A surface that mixes carboxylates, exposed hydrophobic side chains and open backbone poses an awkward problem: a binder has to cover the greasy parts without stranding the polar ones away from water. The surface here belonged to a DUF3870 domain-containing protein from Staphylococcus delphini, and the binder was a nanobody. Nothing was made or assayed, so every structure and outcome is a prediction.

Target: MGENNTILVTGFAQLPKGTPLYELHRHIACVLEIDLETAIITDASFNFILSTTNQFLSSLVIGYCLHDGIVELSKTIQTKFISGEQKALIQSINACFDRYQYFLERSRQ

Starting nanobody: QVQLVESGGGLVQAGDSLRLSCAASGLTFSKNVMGWFRQAPGREREFVASIGLAGPEHYGTDSVKGRFAISRDNAKNTMYLQMNSLKPEDTAVYYCAALRSRISSGRSDYWGQGTQVTVSS

The predicted pose of the binder on its target:
Amino acid sequence: MGENNTILVTGFAQLPKGTPLYELHRHIACVLEIDLETAIITDASFNFILSTTNQFLSSLVIGYCLHDGIVELSKTIQTKFISGEQKALIQSINACFDRYQYFLERSRQ
Amino acid sequence: QVQLVESGGGLVQAGDSLRLSCAASGLTFSKNVMGWFRQAPGREREFVASIGLAGPEHYGTDSVKGRFAISRDNAKNTMYLQMNSLKPEDTAVYYCAALRSRISSGRSDYWGQGTQVTVSS
């Protein structure tokens, strides 16, 4: 039994123009590893500048089950990540969720 | 060396409650995604419940939601599954597991040996 039963999904969201981070990256990237048996996020990566920020966000997201949707995850981020990039971050996670849902639709065949 | 050991299983009647425990050595529960799975004879393994790093609880199917409750005690490095209003359909071997990233760790998940739960009508 190999490593099978996980996939990797990506999601991007554009940063607001005029912010310092916009000039560096233009987009926030979210990459999620998802266990297909459980829909649990087993790994998460982000492209913020500081490793502390990326590690903190990963700790909020890892272990969350996408079968429950992302409303509760979004509330957690809104509560714990106080930043001008908050909305763009949530949008990048929404994009990952949408890509995961699209994958599930295709896999029904 | 990592070991996960389940306990608390047994034979009970429909409507009874049971509390399963999972004790770990060699890993820290608060730094791992911990979960419960079950497998009945002739059936595929079923995800029952999990608890994430930040603490959110998730349940695998509607049939267990509201009846089962996962929790953990980080001081005791122990995870629990409180099972209420048990039904014959809950009869299975229940497994404790630590779910791992395939990308970051390169290793398989850790699994306990399982504990039998049998619910008679």

Numbering is sequential along each chain, not by an antibody scheme. Each trial edited the incumbent, the best nanobody so far; edited residues are the binder's, and the partners they touch are the target's.

Trial 1 was S50Y/E57N in CDR2, where S50 grazed I40 and E57 grazed D68. My read: probably a large loss in affinity. No reliable complex emerged, so the cause was unclear, though tyrosine may have needed more room than serine.

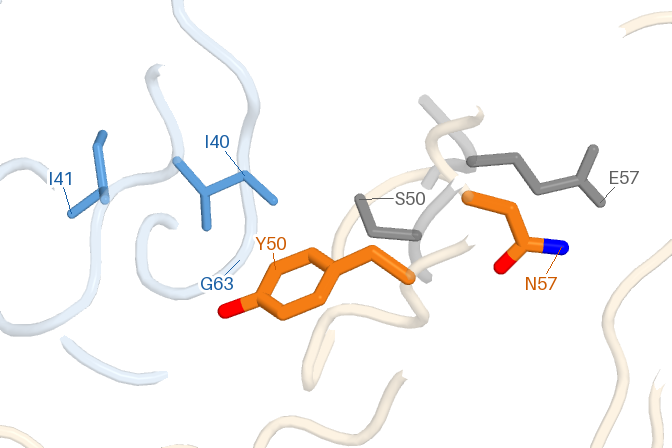
S50Y/E57N with target I40, I41 and G63; old side chains are gray, new ones orange and target residues blue. The close-ups each come from a single predicted structure, whose polar contacts are dashed; a bond that most other predictions lack is treated as absent in the text.

Trial 2 was A54R/R100L. A54 in CDR2 rested against L60, and R100 in CDR3 brushed T42. The variant was predicted to bind far less strongly than the incumbent. Its placement was uncertain; a long, charged arginine might have suited the leucine neighbour poorly.

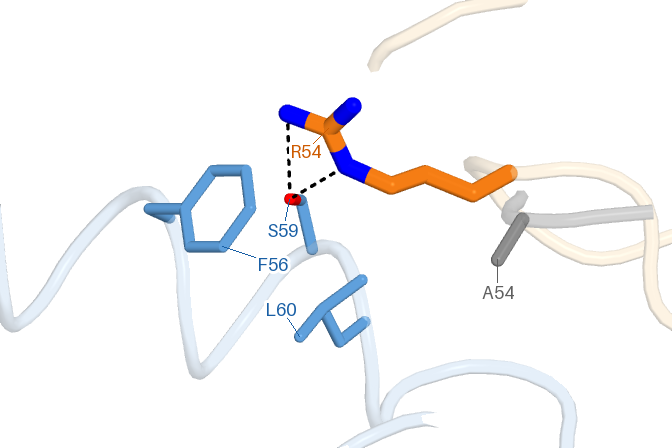
A54R with target F56, S59 and L60.

Trial 3 was P56N/R107S. P56 in CDR2 skimmed Y64, while R107 in CDR3 had no lasting partner. With these edits, the binder was predicted to bind more strongly, and became the incumbent. N56 hydrogen-bonded to the G63 backbone, as proline's side chain cannot, which may have helped. S107 stayed unengaged. Elsewhere, binder H58 left target D68, and binder D109 sat close to the like-charged target D35.

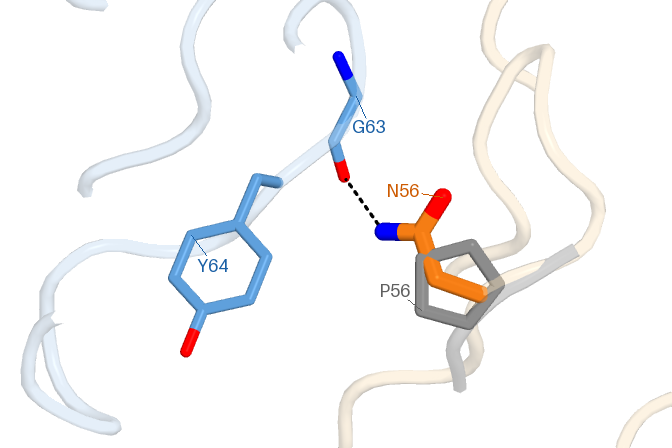
P56N with target G63 and Y64.

Trial 4 was L53I/S104N. L53 in CDR2 lay against S59 and I62, sharing a backbone hydrogen bond with the latter; S104 in CDR3 hydrogen-bonded to D43. I read this one as a probable loss in affinity. Neither replacement kept a steady contact. Isoleucine's branching next to the backbone may have disturbed the loop, but either edit could have been responsible.

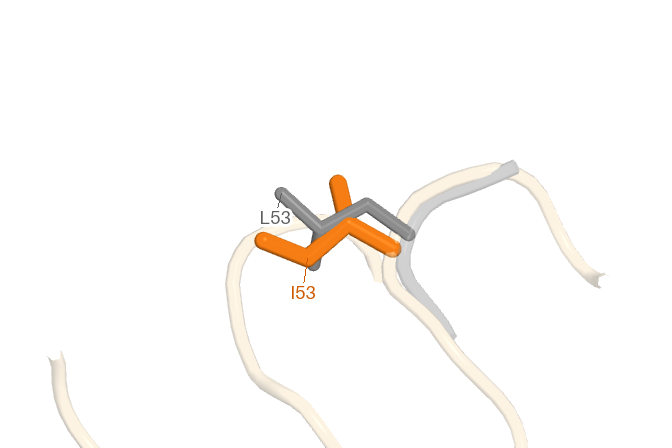
L53I, with the old binder laid onto the new pose and no target residue near enough to draw.

Trial 5 was E57R/D109N. E57 had no regular partner by then, and D109 in CDR3 faced D35. Predicted binding was stronger, making this the incumbent. N109 hydrogen-bonded to D35 and E37, plausibly replacing repulsion with attraction, while R57 touched nothing consistently. Binder L99 gained contacts with D35 and T42, and binder R45 bonded to the E37 backbone, although S104 lost its bond to D43.

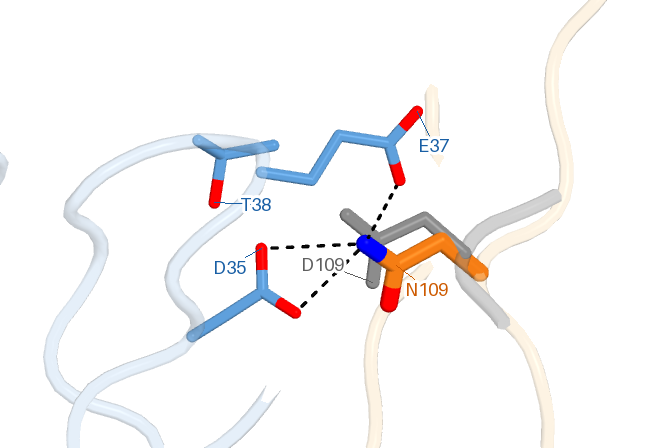
D109N with target D35, E37 and T38, the old binder laid onto the new pose.

Trial 6 was S50K/I103F. S50 now hydrogen-bonded to the G63 backbone, and I103 in CDR3 leaned on E33 and bonded to it through its own backbone. Carrying both, the binder was expected to bind much more weakly. It had no dependable pose, and either larger side chain could have crowded the interface.

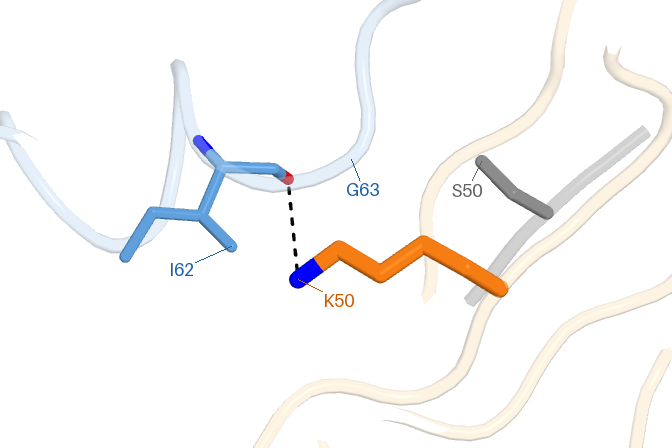
S50K with target I62 and G63.

Trial 7 was I103M/N109A, changing that same E33 partner and the amide bonded to D35 and E37. My read: probably no real difference in affinity, so the incumbent stayed. M103 lost steady contact, and A109 only brushed the two acids. That suggested shedding the negative charge at 109 had mattered more than gaining hydrogen bonds.

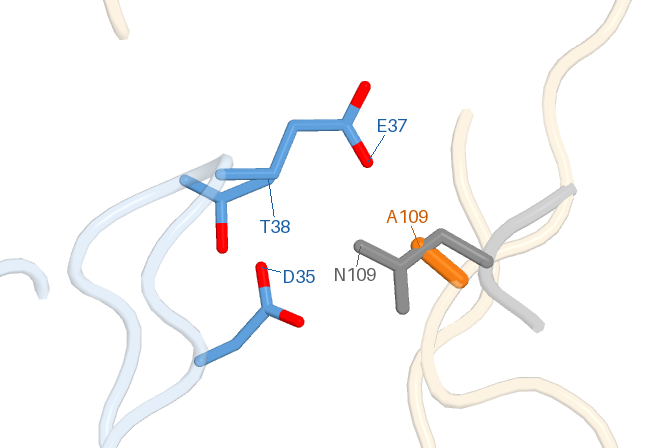
N109A with target D35, E37 and T38.

Trial 8 was V33A/R57P. V33 in CDR1 sat against G63, and R57 was unengaged. The variant was modelled as binding far less strongly. A33 only grazed I62 and G63, P57 found no partner, and binder R45, A54 and L99 each lost a contact. Alanine may have left a gap, or proline may have distorted CDR2.

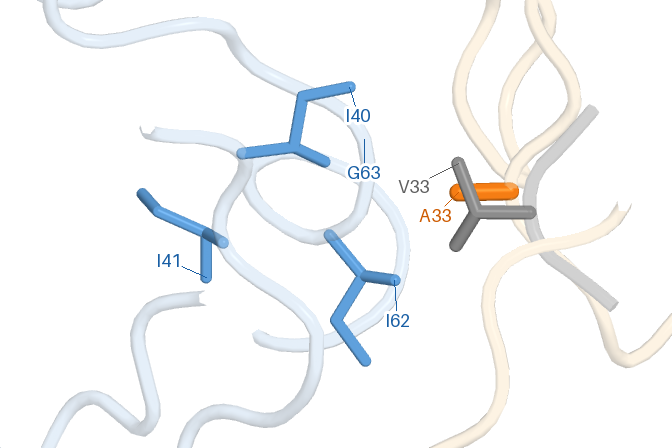
V33A with target I40, I41, I62 and G63.

Trial 9 was L99D/S101N in CDR3. L99 covered D35, T38, I40 and T42, and S101 hydrogen-bonded to E33. With this pair, predicted binding fell sharply. No trustworthy pose remained, but an aspartate between hydrophobic I40 and acidic D35 looked a likely liability.

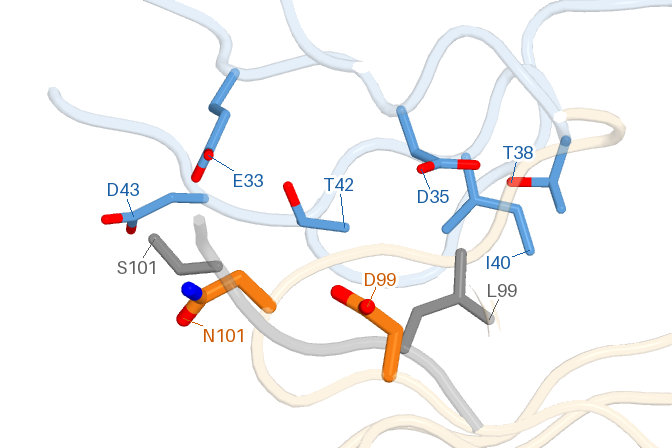
S101N/L99D with target E33, D35, T38, I40, T42 and D43, the variant laid onto the earlier pose.

Trial 10 was L99I/R100S, replacing the same leucine and the arginine that brushed T42. My read: probably a gain in affinity, and this became the incumbent. I99 kept D35 and I40, while S100 skimmed T6 and T42. Binder V33 reached I40 and binder S101 settled against T42, so the pair may have let neighbouring residues seat better.

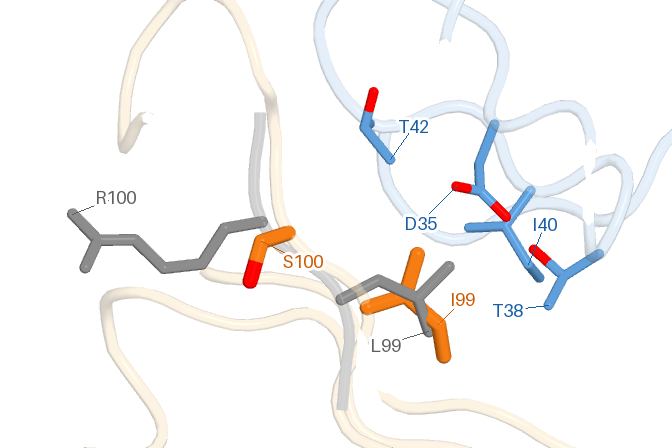
L99I/R100S with target D35, T38, I40 and T42.

Trial 11 was S50A/S100E. S50 bonded to the G63 backbone, and S100 lightly touched T6 and T42. Computed binding was far weaker than the incumbent's. The pose shifted, neither new residue held a contact, and binder F47 and I99 both left I40. The missing hydroxyl or the extra acid near an acidic surface could have explained it.

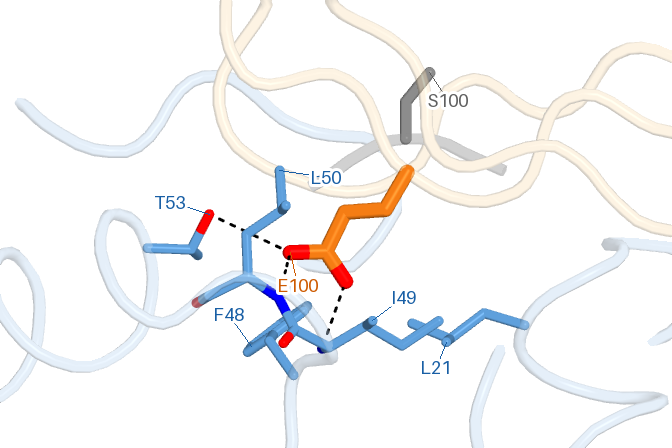
S100E with target L21, F48, I49, L50 and T53, the old binder laid onto the new pose.

Trial 12 was L53M/R102G. L53 contacted I62; R102 in CDR3 lay on T6, bonded to the N4 backbone and used its own backbone to bond to E33. So edited, the binder was predicted to bind about as strongly, and the incumbent stayed. M53 kept I62, and G102 kept the E33 bond, which needs no side chain. New contacts from binder S107 and S108 to target N4 and G2 may have offset the losses.

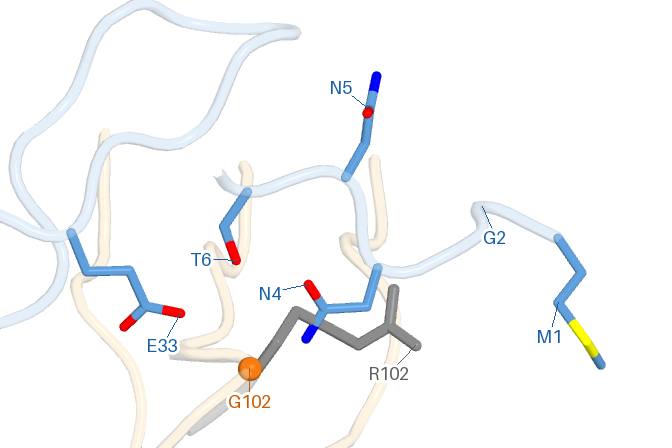
R102G with target M1, G2, N4, N5, T6 and E33.

Trial 13 was S50P/S101G, removing the hydroxyls that bonded to the G63 backbone and to E33; S101 also touched T42. I read it as a probable steep loss in affinity. The complex could not be modelled with confidence. Besides deleting both bonds, the edits changed backbone flexibility, so several causes were possible.

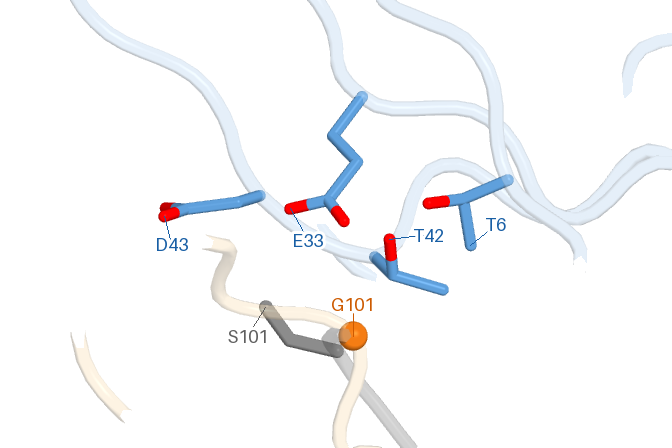
S101G with target T6, E33, T42 and D43.

Trial 14 was L53F/I99L. L53 touched I62, and I99 touched D35 and I40. The variant was predicted to bind less strongly. F53 kept I62 and L99 touched I40 and T42, but binder V33 left I40 and binder I103 lost its backbone bond to E33. This fitted a preference for isoleucine at 99 without isolating it.

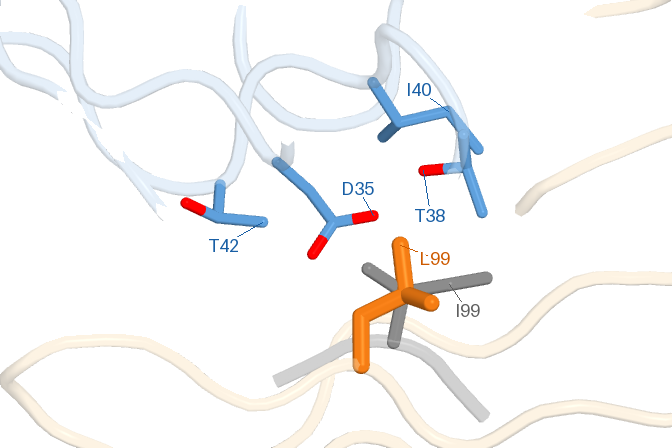
I99L with target D35, T38, I40 and T42.

Trial 15 was N56S/S101E. N56 by then only brushed S59 and L60, while S101 engaged E33 and T42. With these substitutions, the binder was expected to bind far more weakly. S56 bonded to the S59 backbone. E101 kept T42 but lost the E33 bond and sat near D43, probably repelling it.

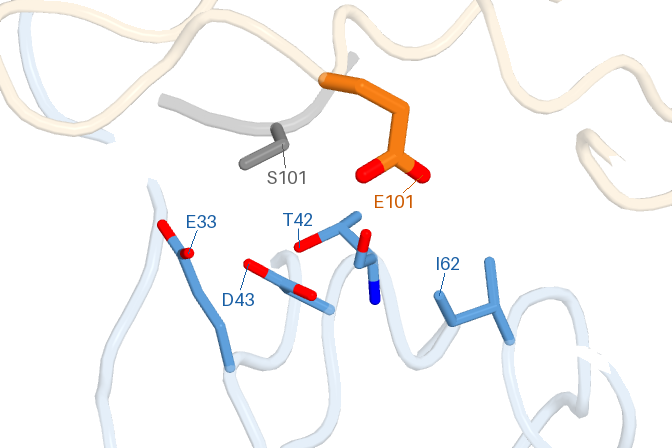
S101E with target E33, T42, D43 and I62.

Trial 16 was H58T/S104A. H58 in CDR2 bonded to the I62 backbone and lay against G63 and Y64; S104 only grazed D43. My read: probably a large drop in affinity. T58 had no stable contact, while A104 still grazed D43. The likelier cause was threonine being too short to replace the ring.

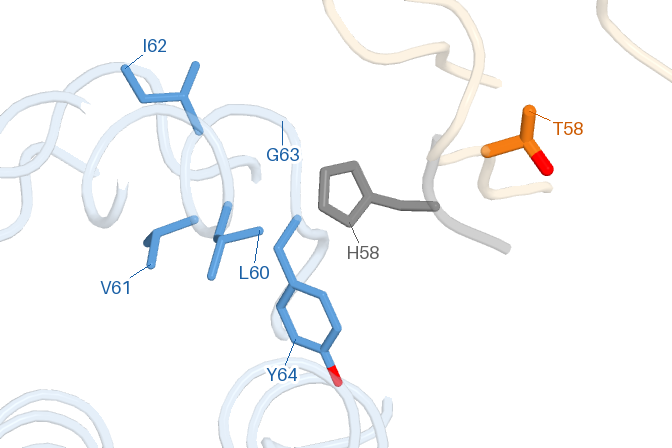
H58T with target L60, V61, I62, G63 and Y64.

Trial 17 was G52R/N109R. G52 in CDR2 skimmed I62 and G63, and N109 bonded to D35 and E37. Predicted binding was far below the incumbent's. R52 pressed against I62 and Y64, and R109 formed salt bridges with both acids. However, binder H58 and I103 lost their bonds to I62 and E33, so the added bulk may have displaced existing contacts.

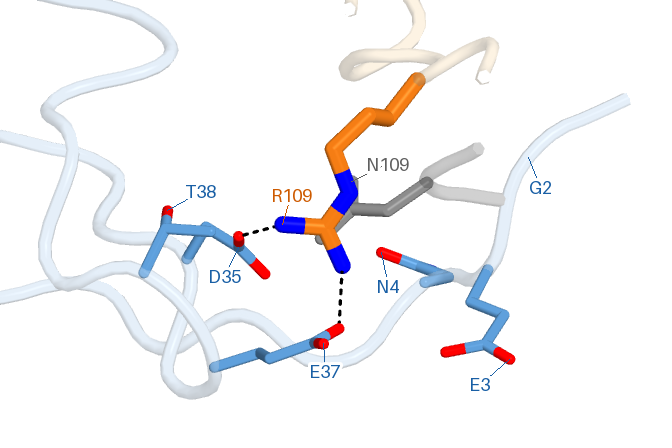
N109R with target G2, E3, N4, D35, E37 and T38.

Trial 18 was V33S/A54I. V33 rested on I40 and G63, and A54 brushed S59. Bearing these edits, the binder was predicted to bind much less strongly. I54 sat against S59, but S33 made only glancing contacts and binder F47 left I40. As with alanine, shrinking position 33 may have loosened the hydrophobic cluster.

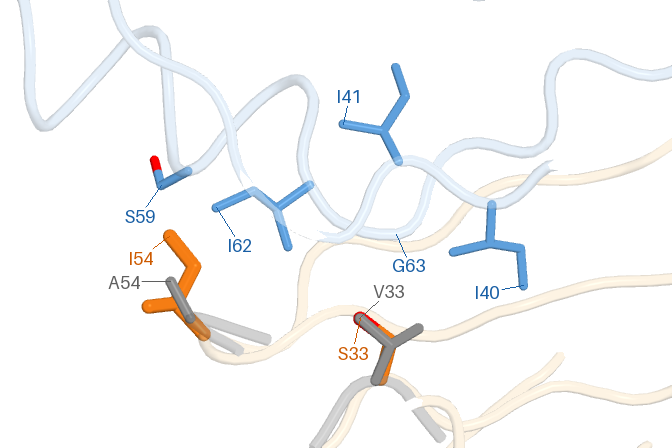
V33S/A54I with target I40, I41, S59, I62 and G63.

The best design overall came from trial 10 and carried P56N/E57R/L99I/R100S/R107S/D109N. It had a confidently modelled interface and was predicted to bind far better than the starting nanobody.

Final nanobody: QVQLVESGGGLVQAGDSLRLSCAASGLTFSKNVMGWFRQAPGREREFVASIGLAGNRHYGTDSVKGRFAISRDNAKNTMYLQMNSLKPEDTAVYYCAAISSRISSGSSNYWGQGTQVTVSS

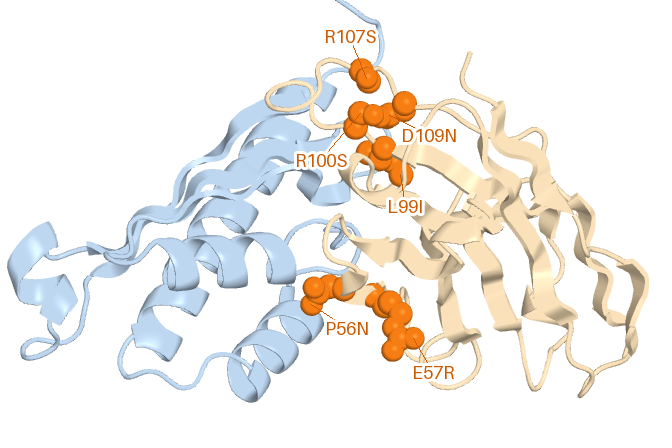
The final complex, with the target pale blue, the binder pale orange and side chains that differ from the start as orange spheres.

Since edits came in pairs, the preferences at single positions are inferences. The predictions favored hydrophobic cover for target I40 from binder V33, F37, F47 and I99, and leucine or methionine at 53 against target I62. Along the target's I62 and G63 backbone, they favored the hydrogen bonds of binder S50 and H58. Target E33 suited a small hydroxyl at 101 and backbone bonds from CDR3. Near target D35 and E37, a neutral residue at 109 fared best, with framework R45 supplying a salt bridge to E37.

The predictions argued against acids at binder positions 99, 100, 101 and 109, shrinking V33 or H58, and adding bulk at 52 or 54. Every variant that replaced S50 or S101 fared far worse. On this acidic site, they favored removing repulsion while preserving the fit, and new salt bridges alone were not enough.